Researcher: The target is the beta-sandwich domain protein of the ATP synthase delta/epsilon subunit from Gleimia: MKTANMLQVEVVTRKAQLWSGNATSVVVPAADGDLGILPKREPILAVLRAGTIRLDSESEGRLEFQVTGGFVSVDADFVTVVAEDGHML

The starting nanobody, numbered sequentially along its chain, is: DVQLVESGGGLVQPGGSLRLSCAASGRTRIIITMGWFRQAPGKEREFVVAINIFGRIHDAVSLEGRFTISRDNAKNTVYLQINSLRPEDTAVYYCASSFRLLLRSTLRESDFDYWGQGTLVTVSS

Co-folded model of the target and the binder:
């Protein structure tokens, strides 16, 4: 019940669900430049370049993931990163 | 929430083929895995085949390659091609979806979050 103003985040690759949890913010390496995501954002579907995903998690501090590309979907405070490959740093 | 709408069911003769479609809609999270179950009259619903957003396929071995799944991520739609139809394939076919990356070879009903209303396939001469 304490998820107000939070994003629900999934980071998934072909071989693993790297992380699932709540975050106050997510920054992704969108093809057009880094894209910052905060709660209450309008829906977006964006292509990712190879690079680093950064998020400020509710319970685990700042987390970073390297990905090789893919896409991010944002809708109704759900953030899903779908990448071909990646790992937590 | 996700809404799943199946289409393509109908009456076919033994040895025939049929292509089922399932479109997902709604302002929802990205669906990671989509698949098909079926329920023959008087039987429990059973897993048929599934495909994830990366193209990995899970299938029931007893299907002998007669069932082919494919996915159009742009349309958020999954297709089931059924070949060499037999009377025992008569069933209601249900589309199912999950937000999880499912890595087990055989999937169960509890792995899936959303279900369509089903489309009837009848195989008789």
């Amino acid at each position: 019940m304490k998820t107000a103003n939070m994003l629900q985040v999934e980071v998934v690759t072909r071989k693993a669900q790297l992380w699932s949890g709540n975050a106050t913010s997510v920054v992704v390496p969108a093809a057009d430049g880094d894209l910052g995501i905060l709660p209450k954002r309008e829906p977006i579907l964006a292509v990712l370049r190879a690079g680093t995903i950064r998020l400020d998690s509710e319970s685990e501090g700042r987390l970073e993931f390297q990905v090789t590309g893919g896409f991010v979907s944002v809708d109704a405070d759900f953030v899903t990163v779908v990448a071909e490959d990646g790992h937590m740093l | 929430d996700v809404q799943l709408v199946e289409s393509g069911g109908g009456l076919v003769q033994p040895g025939g083929s049929l292509r089922l479609s399932c479109a997902a809609s709604g302002r929802t999270r990205i669906i990671i895995t989509m698949g098909w179950f079926r329920q023959a009259p008087g039987k429990e619903r059973e897993f048929v085949v599934a495909i994830n957003i990366f193209g990995r396929i899970h299938d029931a071995v007893s299907l002998e390659g007669r069932f082919t799944i494919s996915r159009d991520n742009a349309k958020n739609t999954v297709y089931l091609q059924i070949n060499s139809l037999r009377p025992e394939d008569t069933a209601v076919y249900y589309c199912a979806s999950s937000f999880r990356l499912l890595l087990r070879s055989t999937l169960r009903e509890s792995d899936f979050d959303y279900w369509g209303q089903g489309t009837l396939v009848t195989v008789s001469s």

How does it sit?

Modeller: All structures and binding effects here are computed, not measured. The nanobody lies across the target's strands and an adjoining loop. In CDR1, Arg27 forms a salt bridge with target Asp75, Arg29 pairs with target Glu10 and leans on Phe78, and Ile30 covers target Phe71, Ser73 and Thr80. In CDR2, Ile53 meets target Phe71 and Val82, while Phe54 nestles among target Val12, Thr13, Arg14, Val82 and Ala83, hydrogen-bonding to Arg14 through its backbone. CDR3's Leu101 rests against target Val12 and Ala16.

Researcher: True or false: with p.Ile53Met, p.Phe54Glu and p.Phe99His, the nanobody binds less well.

Modeller: True, predicted binding is far worse, with no reliable placement. Swapping Phe54's ring for a charge beside the target's valines is plausibly costly, but Ile53 and CDR3's peripheral Phe99 change too.

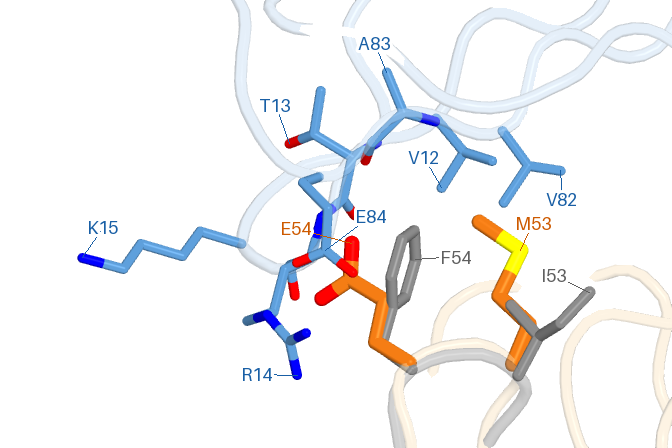
Binder mutations p.Phe54Glu and p.Ile53Met on the starting pose, with old side chains gray, new ones orange and target residues, including Val12, Arg14 and Val82, blue. Throughout, dashed lines are the polar contacts of just the one model drawn; some don't hold up in repeat predictions, and the text doesn't count them.

Researcher: Is binding preserved with p.Arg27Asn, p.Phe54Tyr and p.Phe99Leu?

Modeller: No, it's predicted to drop sharply, and the pose becomes uncertain. Asparagine lacks the charge to pair with target Asp75, and tyrosine brings a hydroxyl to Phe54's largely nonpolar site. Blame can't be apportioned.

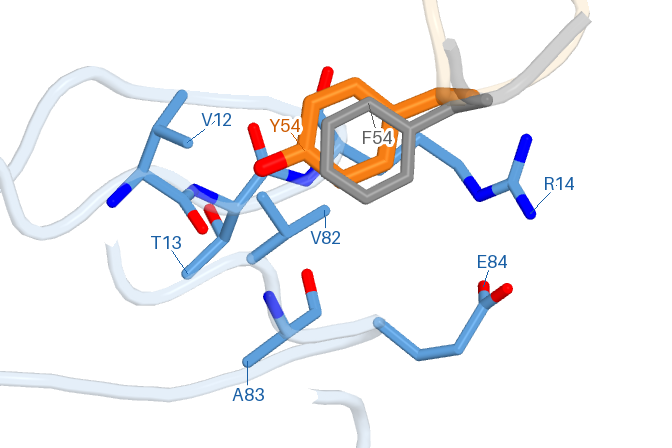
p.Phe54Tyr near target Val12, Arg14 and Val82.

Researcher: Would I regret ordering p.Arg29Ser?

Modeller: Probably; modelled binding is much worse, with no settled pose. Short, neutral serine presumably replaces neither the salt bridge to target Glu10 nor the contact with Phe78.

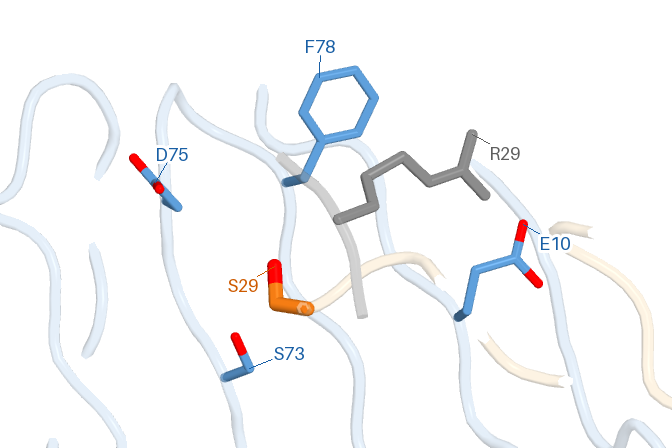
p.Arg29Ser near target Glu10 and Phe78.

Researcher: Are p.Arg29Tyr, p.Ile32Pro and p.Leu103Val likely to strengthen binding?

Modeller: No, they're expected to weaken it greatly, leaving no dependable pose. Arg29's charge disappears, and proline may distort CDR1 where Ile32 skims target Val12 and Thr80. CDR3's Leu103 only grazes target Lys15 beforehand.

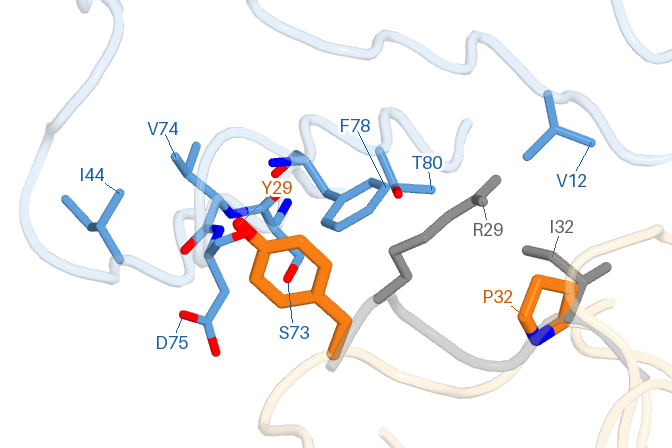
p.Arg29Tyr and p.Ile32Pro near target Val12, Phe78 and Thr80.

Researcher: Would p.Arg29Phe help or hurt?

Modeller: Hurt, badly, in the prediction; the nanobody finds no clear seat. A ring could in principle meet target Phe78 but cannot form a salt bridge with Glu10, which suggests bulk alone is insufficient.

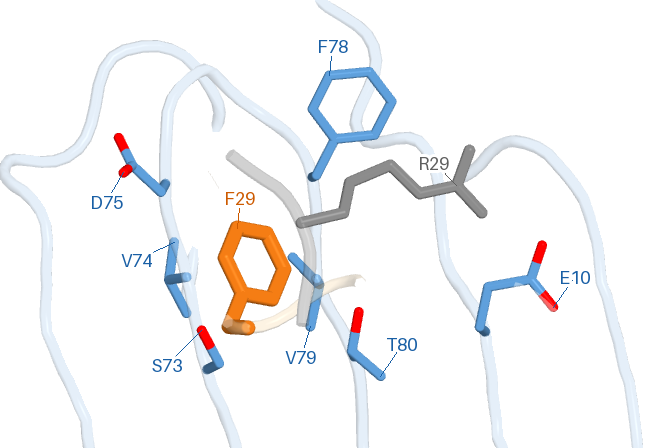
p.Arg29Phe near target Glu10 and Phe78.

Researcher: Is binding impaired by p.Arg104Gly, p.Leu107Pro and p.Asp113Asn?

Modeller: Yes, severely in the model, and the docking is uncertain. None of these CDR3 residues consistently touches the target, so contacts don't explain it. Glycine and proline might reshape the loop.

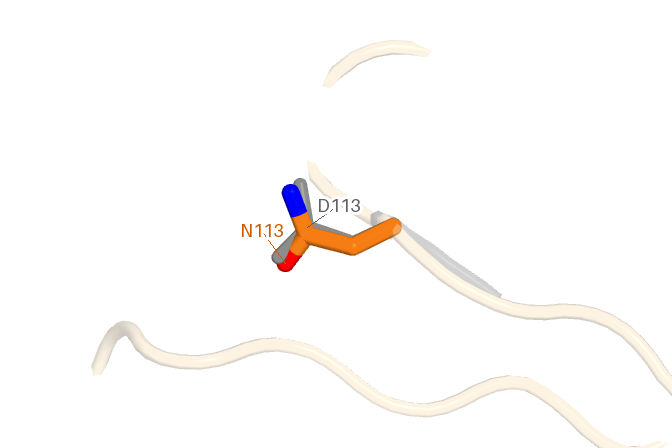
p.Asp113Asn, with no target residue near enough to draw.

Researcher: True or false: p.Leu101Val weakens binding.

Modeller: True, it's predicted to bind less well. The shorter valine keeps target Val12 but loses Ala16, and binder Ile53 slips off target Val82. The lost nonpolar contact may be the cost.

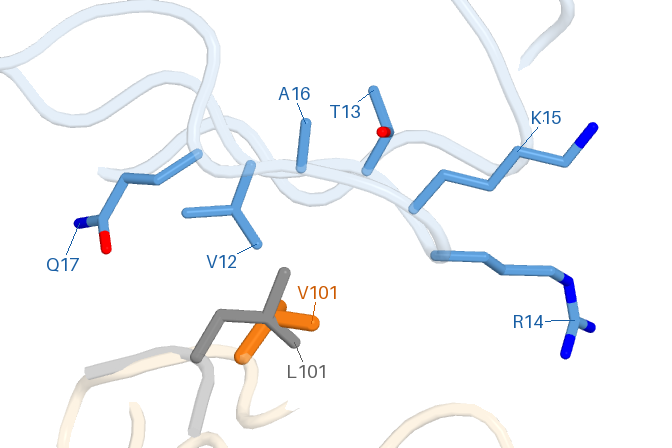
p.Leu101Val near target Val12 and Ala16.

Researcher: Is binding preserved with p.Arg100Tyr?

Modeller: No, computed binding falls steeply and no trustworthy pose emerges. CDR3's Arg100 merely brushes target Gln17, too little to explain the loss.

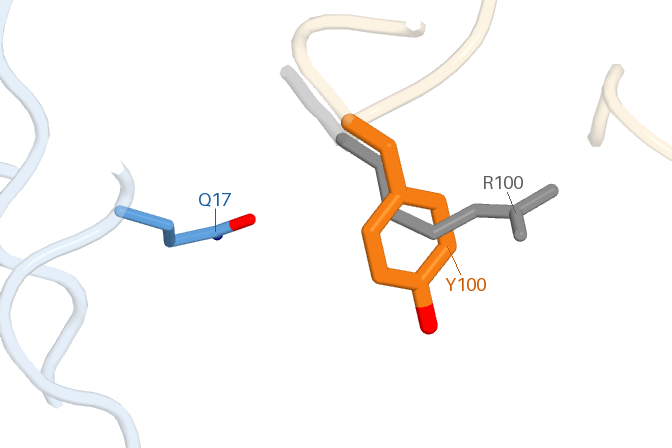
p.Arg100Tyr near target Gln17.

Researcher: Would I regret p.Ile30Thr, p.Ile53Val and p.Phe54Tyr?

Modeller: Probably; predicted binding is far poorer, without a definite pose. Both isoleucines beside target Phe71 shrink, and positions 30 and 54 gain polarity, possibly eroding the hydrophobic contact. The starting design remains the running best.

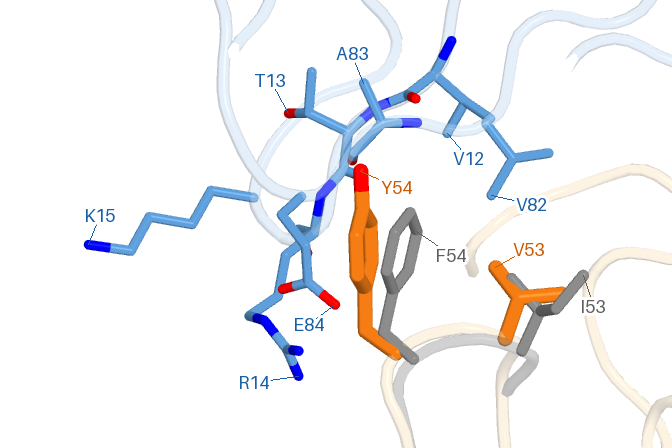
p.Phe54Tyr and p.Ile53Val near target Val12, Arg14 and Val82.

Researcher: Are p.Thr28Gly, p.Ile32Leu and p.Leu103Tyr likely to strengthen binding?

Modeller: Yes, predicted binding improves, and all three enter the running best. Where Leu103 only grazed target Lys15, tyrosine lies against Lys15 and Ala16 and hydrogen-bonds to the target backbone at Thr13, Ala16 and Gln17. Position 28 goes from brushing target Asp75 to a backbone hydrogen bond with it, while Leu32 touches only lightly.

The new bonds seem to outweigh lost contacts: binder Ile53, Phe54 and Leu101 leave target Val82, Val12 and Ala16, respectively. No single mutation can take the credit.

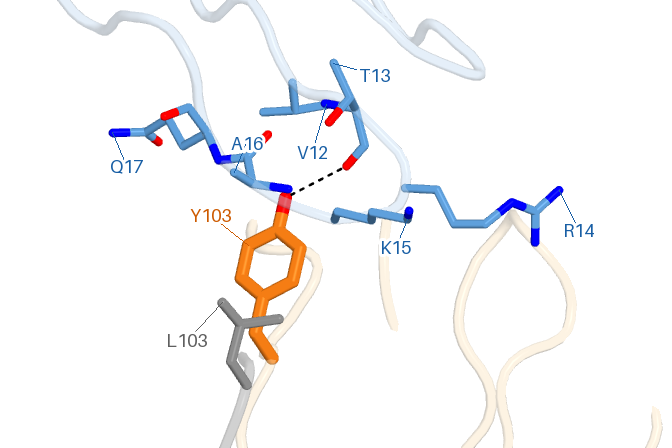
p.Leu103Tyr near target Thr13, Lys15, Ala16 and Gln17.

Researcher: Would p.Arg27Met help or hurt that design?

Modeller: Hurt; modelled binding declines. Arg27 now only skims target Asp75, and methionine makes no lasting contact. Even a loose attraction between opposite charges may be useful.

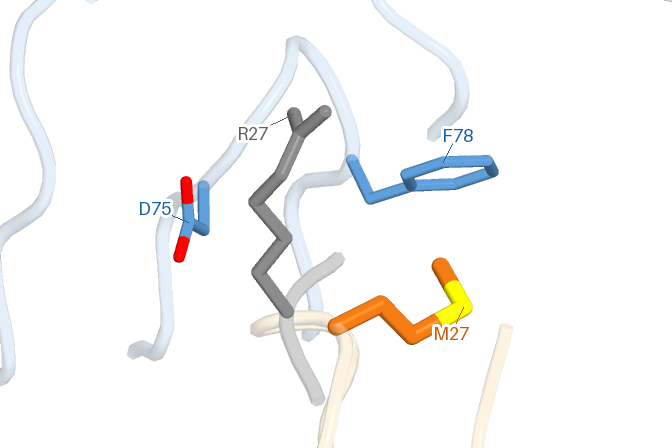
p.Arg27Met near target Asp75 and Phe78.

Researcher: Is binding impaired by p.Phe54Ala, p.Phe99Asn and p.Tyr103Trp?

Modeller: Yes, heavily, by prediction, with the pose unresolved. Alanine removes the ring beside target Arg14 and Val82, and tryptophan lacks Tyr103's hydroxyl. Either could matter more than Phe99's faint contact with target Glu10.

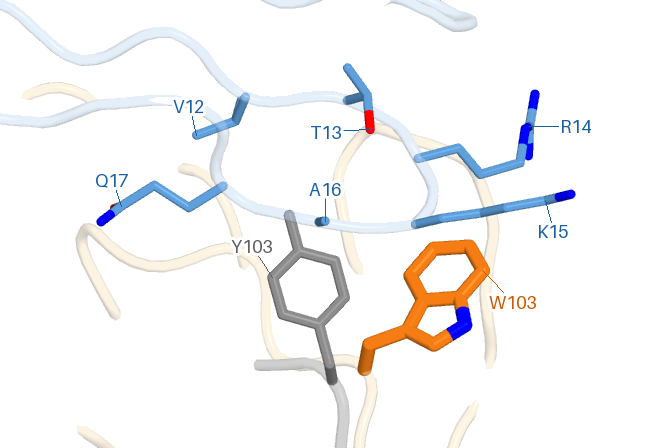
p.Tyr103Trp near target Thr13, Ala16 and Gln17.

Researcher: True or false: with p.Leu32Gly, the nanobody binds less well than the running best.

Modeller: True, far less well in the model, which can't place it reliably. Leu32 only brushes target Val12, Thr80 and Val82, so its side chain may also serve to support CDR1's shape.

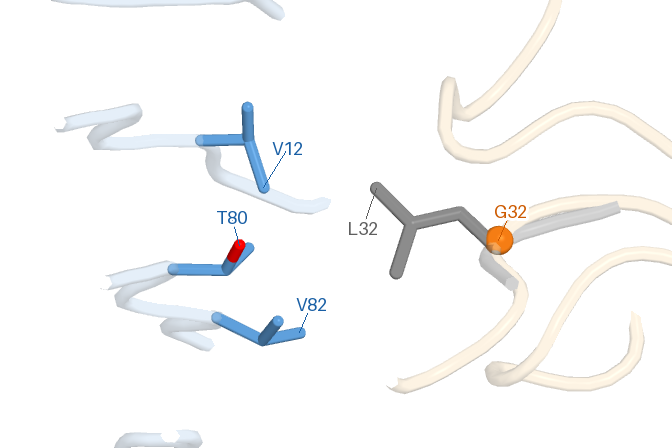
p.Leu32Gly near target Val12, Thr80 and Val82.

Researcher: Is binding preserved with p.Arg29Lys, p.Phe54Leu and p.Leu101Val?

Modeller: No, it's predicted to be greatly reduced, with no convincing pose. Lysine keeps the charge but lacks arginine's flat tip beside target Phe78, leucine lacks Phe54's ring, and valine shortens the side chain at target Val12. Their effects can't be separated.

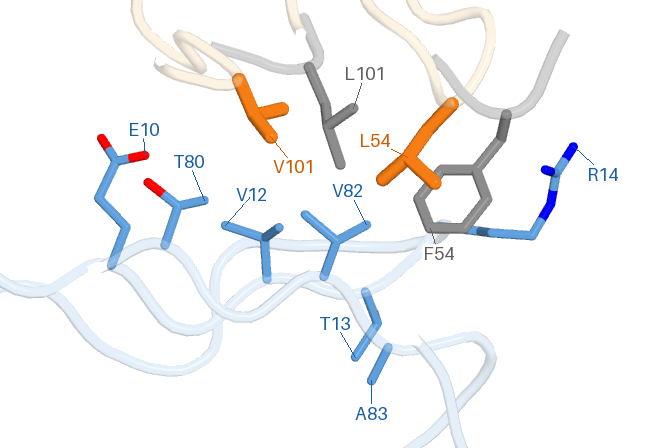
p.Phe54Leu and p.Leu101Val near target Val12, Arg14 and Val82.

Researcher: Would I regret p.Arg100Glu with p.Leu102Tyr?

Modeller: No, predicted binding improves, and both join the running best. Neither original CDR3 residue holds the target steadily, nor does Tyr102, and Glu100 sits near the like charge of target Glu10, normally a penalty. Binder Leu32 does settle against target Thr80, but the contacts don't really explain the gain.

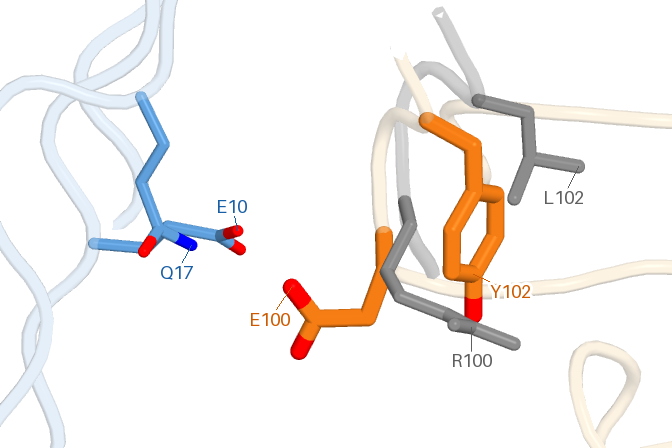
p.Arg100Glu and p.Leu102Tyr near target Glu10 and Gln17.

Researcher: Are p.Ile30Trp, p.Phe54Tyr and p.Leu101Ile likely to strengthen binding?

Modeller: No, computed binding is much weaker and the placement doubtful. Tryptophan may crowd Ile30's site at target Phe71, Ser73 and Thr80, though the added hydroxyl at 54 and altered branching at 101 are also suspects.

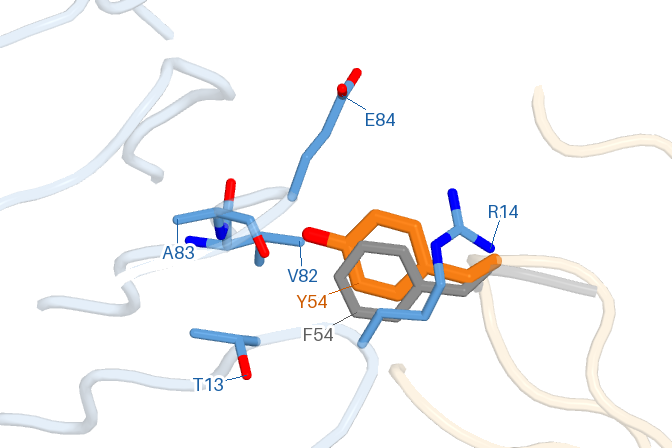
p.Phe54Tyr near target Arg14, Val82 and Ala83.

Researcher: Would p.Leu101Ile with p.Tyr103Ile help or hurt?

Modeller: Hurt, considerably, in the prediction. Ile101 leaves target Val12 and only grazes Thr13 and Arg14. Ile103, having no hydroxyl, loses the hydrogen bonds to the target backbone and just brushes Lys15. Binder Arg27 regains its salt bridge with target Asp75, and Leu32 trades target Thr80 for Val12, apparently without compensating.

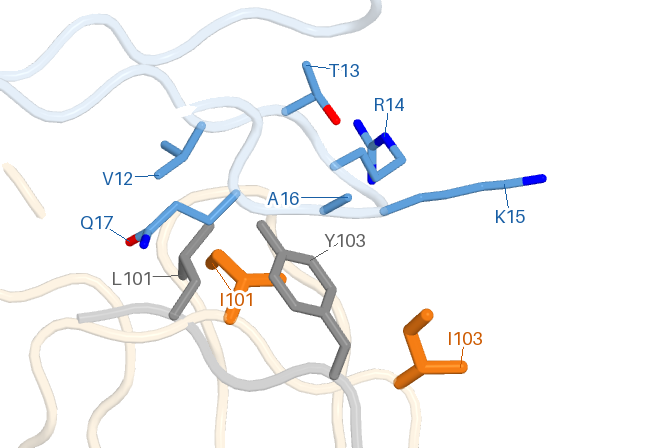
p.Tyr103Ile and p.Leu101Ile near target Val12, Lys15 and Ala16.

Researcher: Is binding impaired by p.Leu101Val alone in the running best?

Modeller: Not at all; predicted binding is enhanced, so the mutation stays. Valine keeps target Val12, and binder Phe54 regains its contact there. In the starting design this mutation costs the contact with target Ala16. Tyr103 now covers that residue, which may be why shortening pays off.

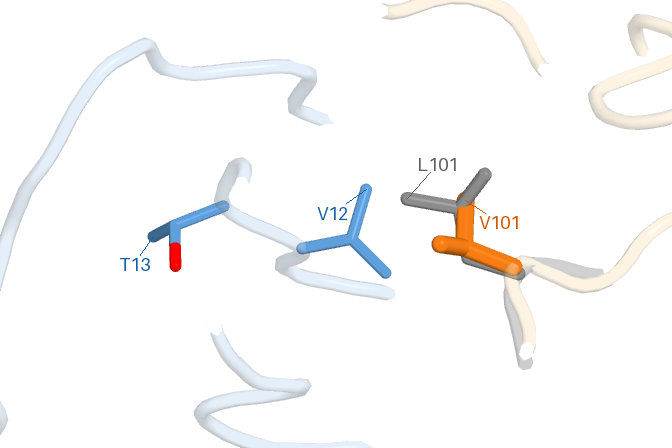
p.Leu101Val near target Val12 and Thr13.

Researcher: Which design is best overall?

Modeller: The one carrying p.Thr28Gly, p.Ile32Leu, p.Arg100Glu, p.Leu101Val, p.Leu102Tyr and p.Leu103Tyr. It has a confidently modelled interface and far better predicted binding than the start: DVQLVESGGGLVQPGGSLRLSCAASGRGRIILTMGWFRQAPGKEREFVVAINIFGRIHDAVSLEGRFTISRDNAKNTVYLQINSLRPEDTAVYYCASSFEVYYRSTLRESDFDYWGQGTLVTVSS

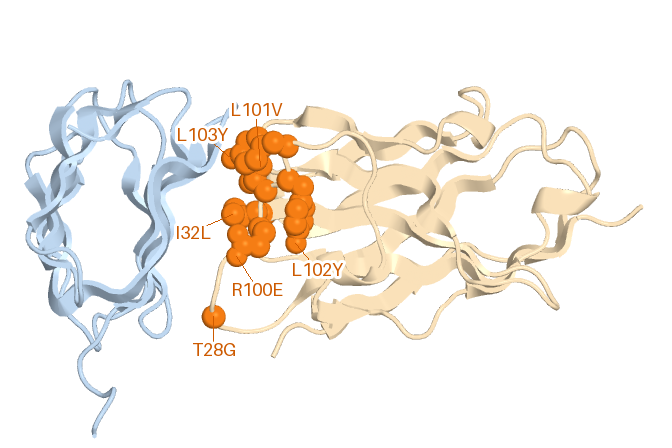
The final complex, target pale blue and binder pale orange, with side chains that differ from the start as orange spheres.

Researcher: What does this target want from a binder?

Modeller: The predictions favor nonpolar cover for its strands: binder Ile30 and Ile53 at target Phe71, Leu32 at target Thr80, and Phe54 with Val101 around target Val12. They favor polar partners around that patch: Arg29 for target Glu10, Gly28's backbone and a nearby Arg27 for target Asp75, and Tyr103's ring and hydroxyl for the target stretch from Thr13 to Gln17. Valine at 101 is favored only in the later background containing Tyr103.

They disfavor neutral residues at 29, methionine at 27, glycine at 32 and tyrosine at 100. Every mutant replacing Phe54 or Tyr103 also fares much worse, though always alongside other mutations, so keeping both is the cautious choice.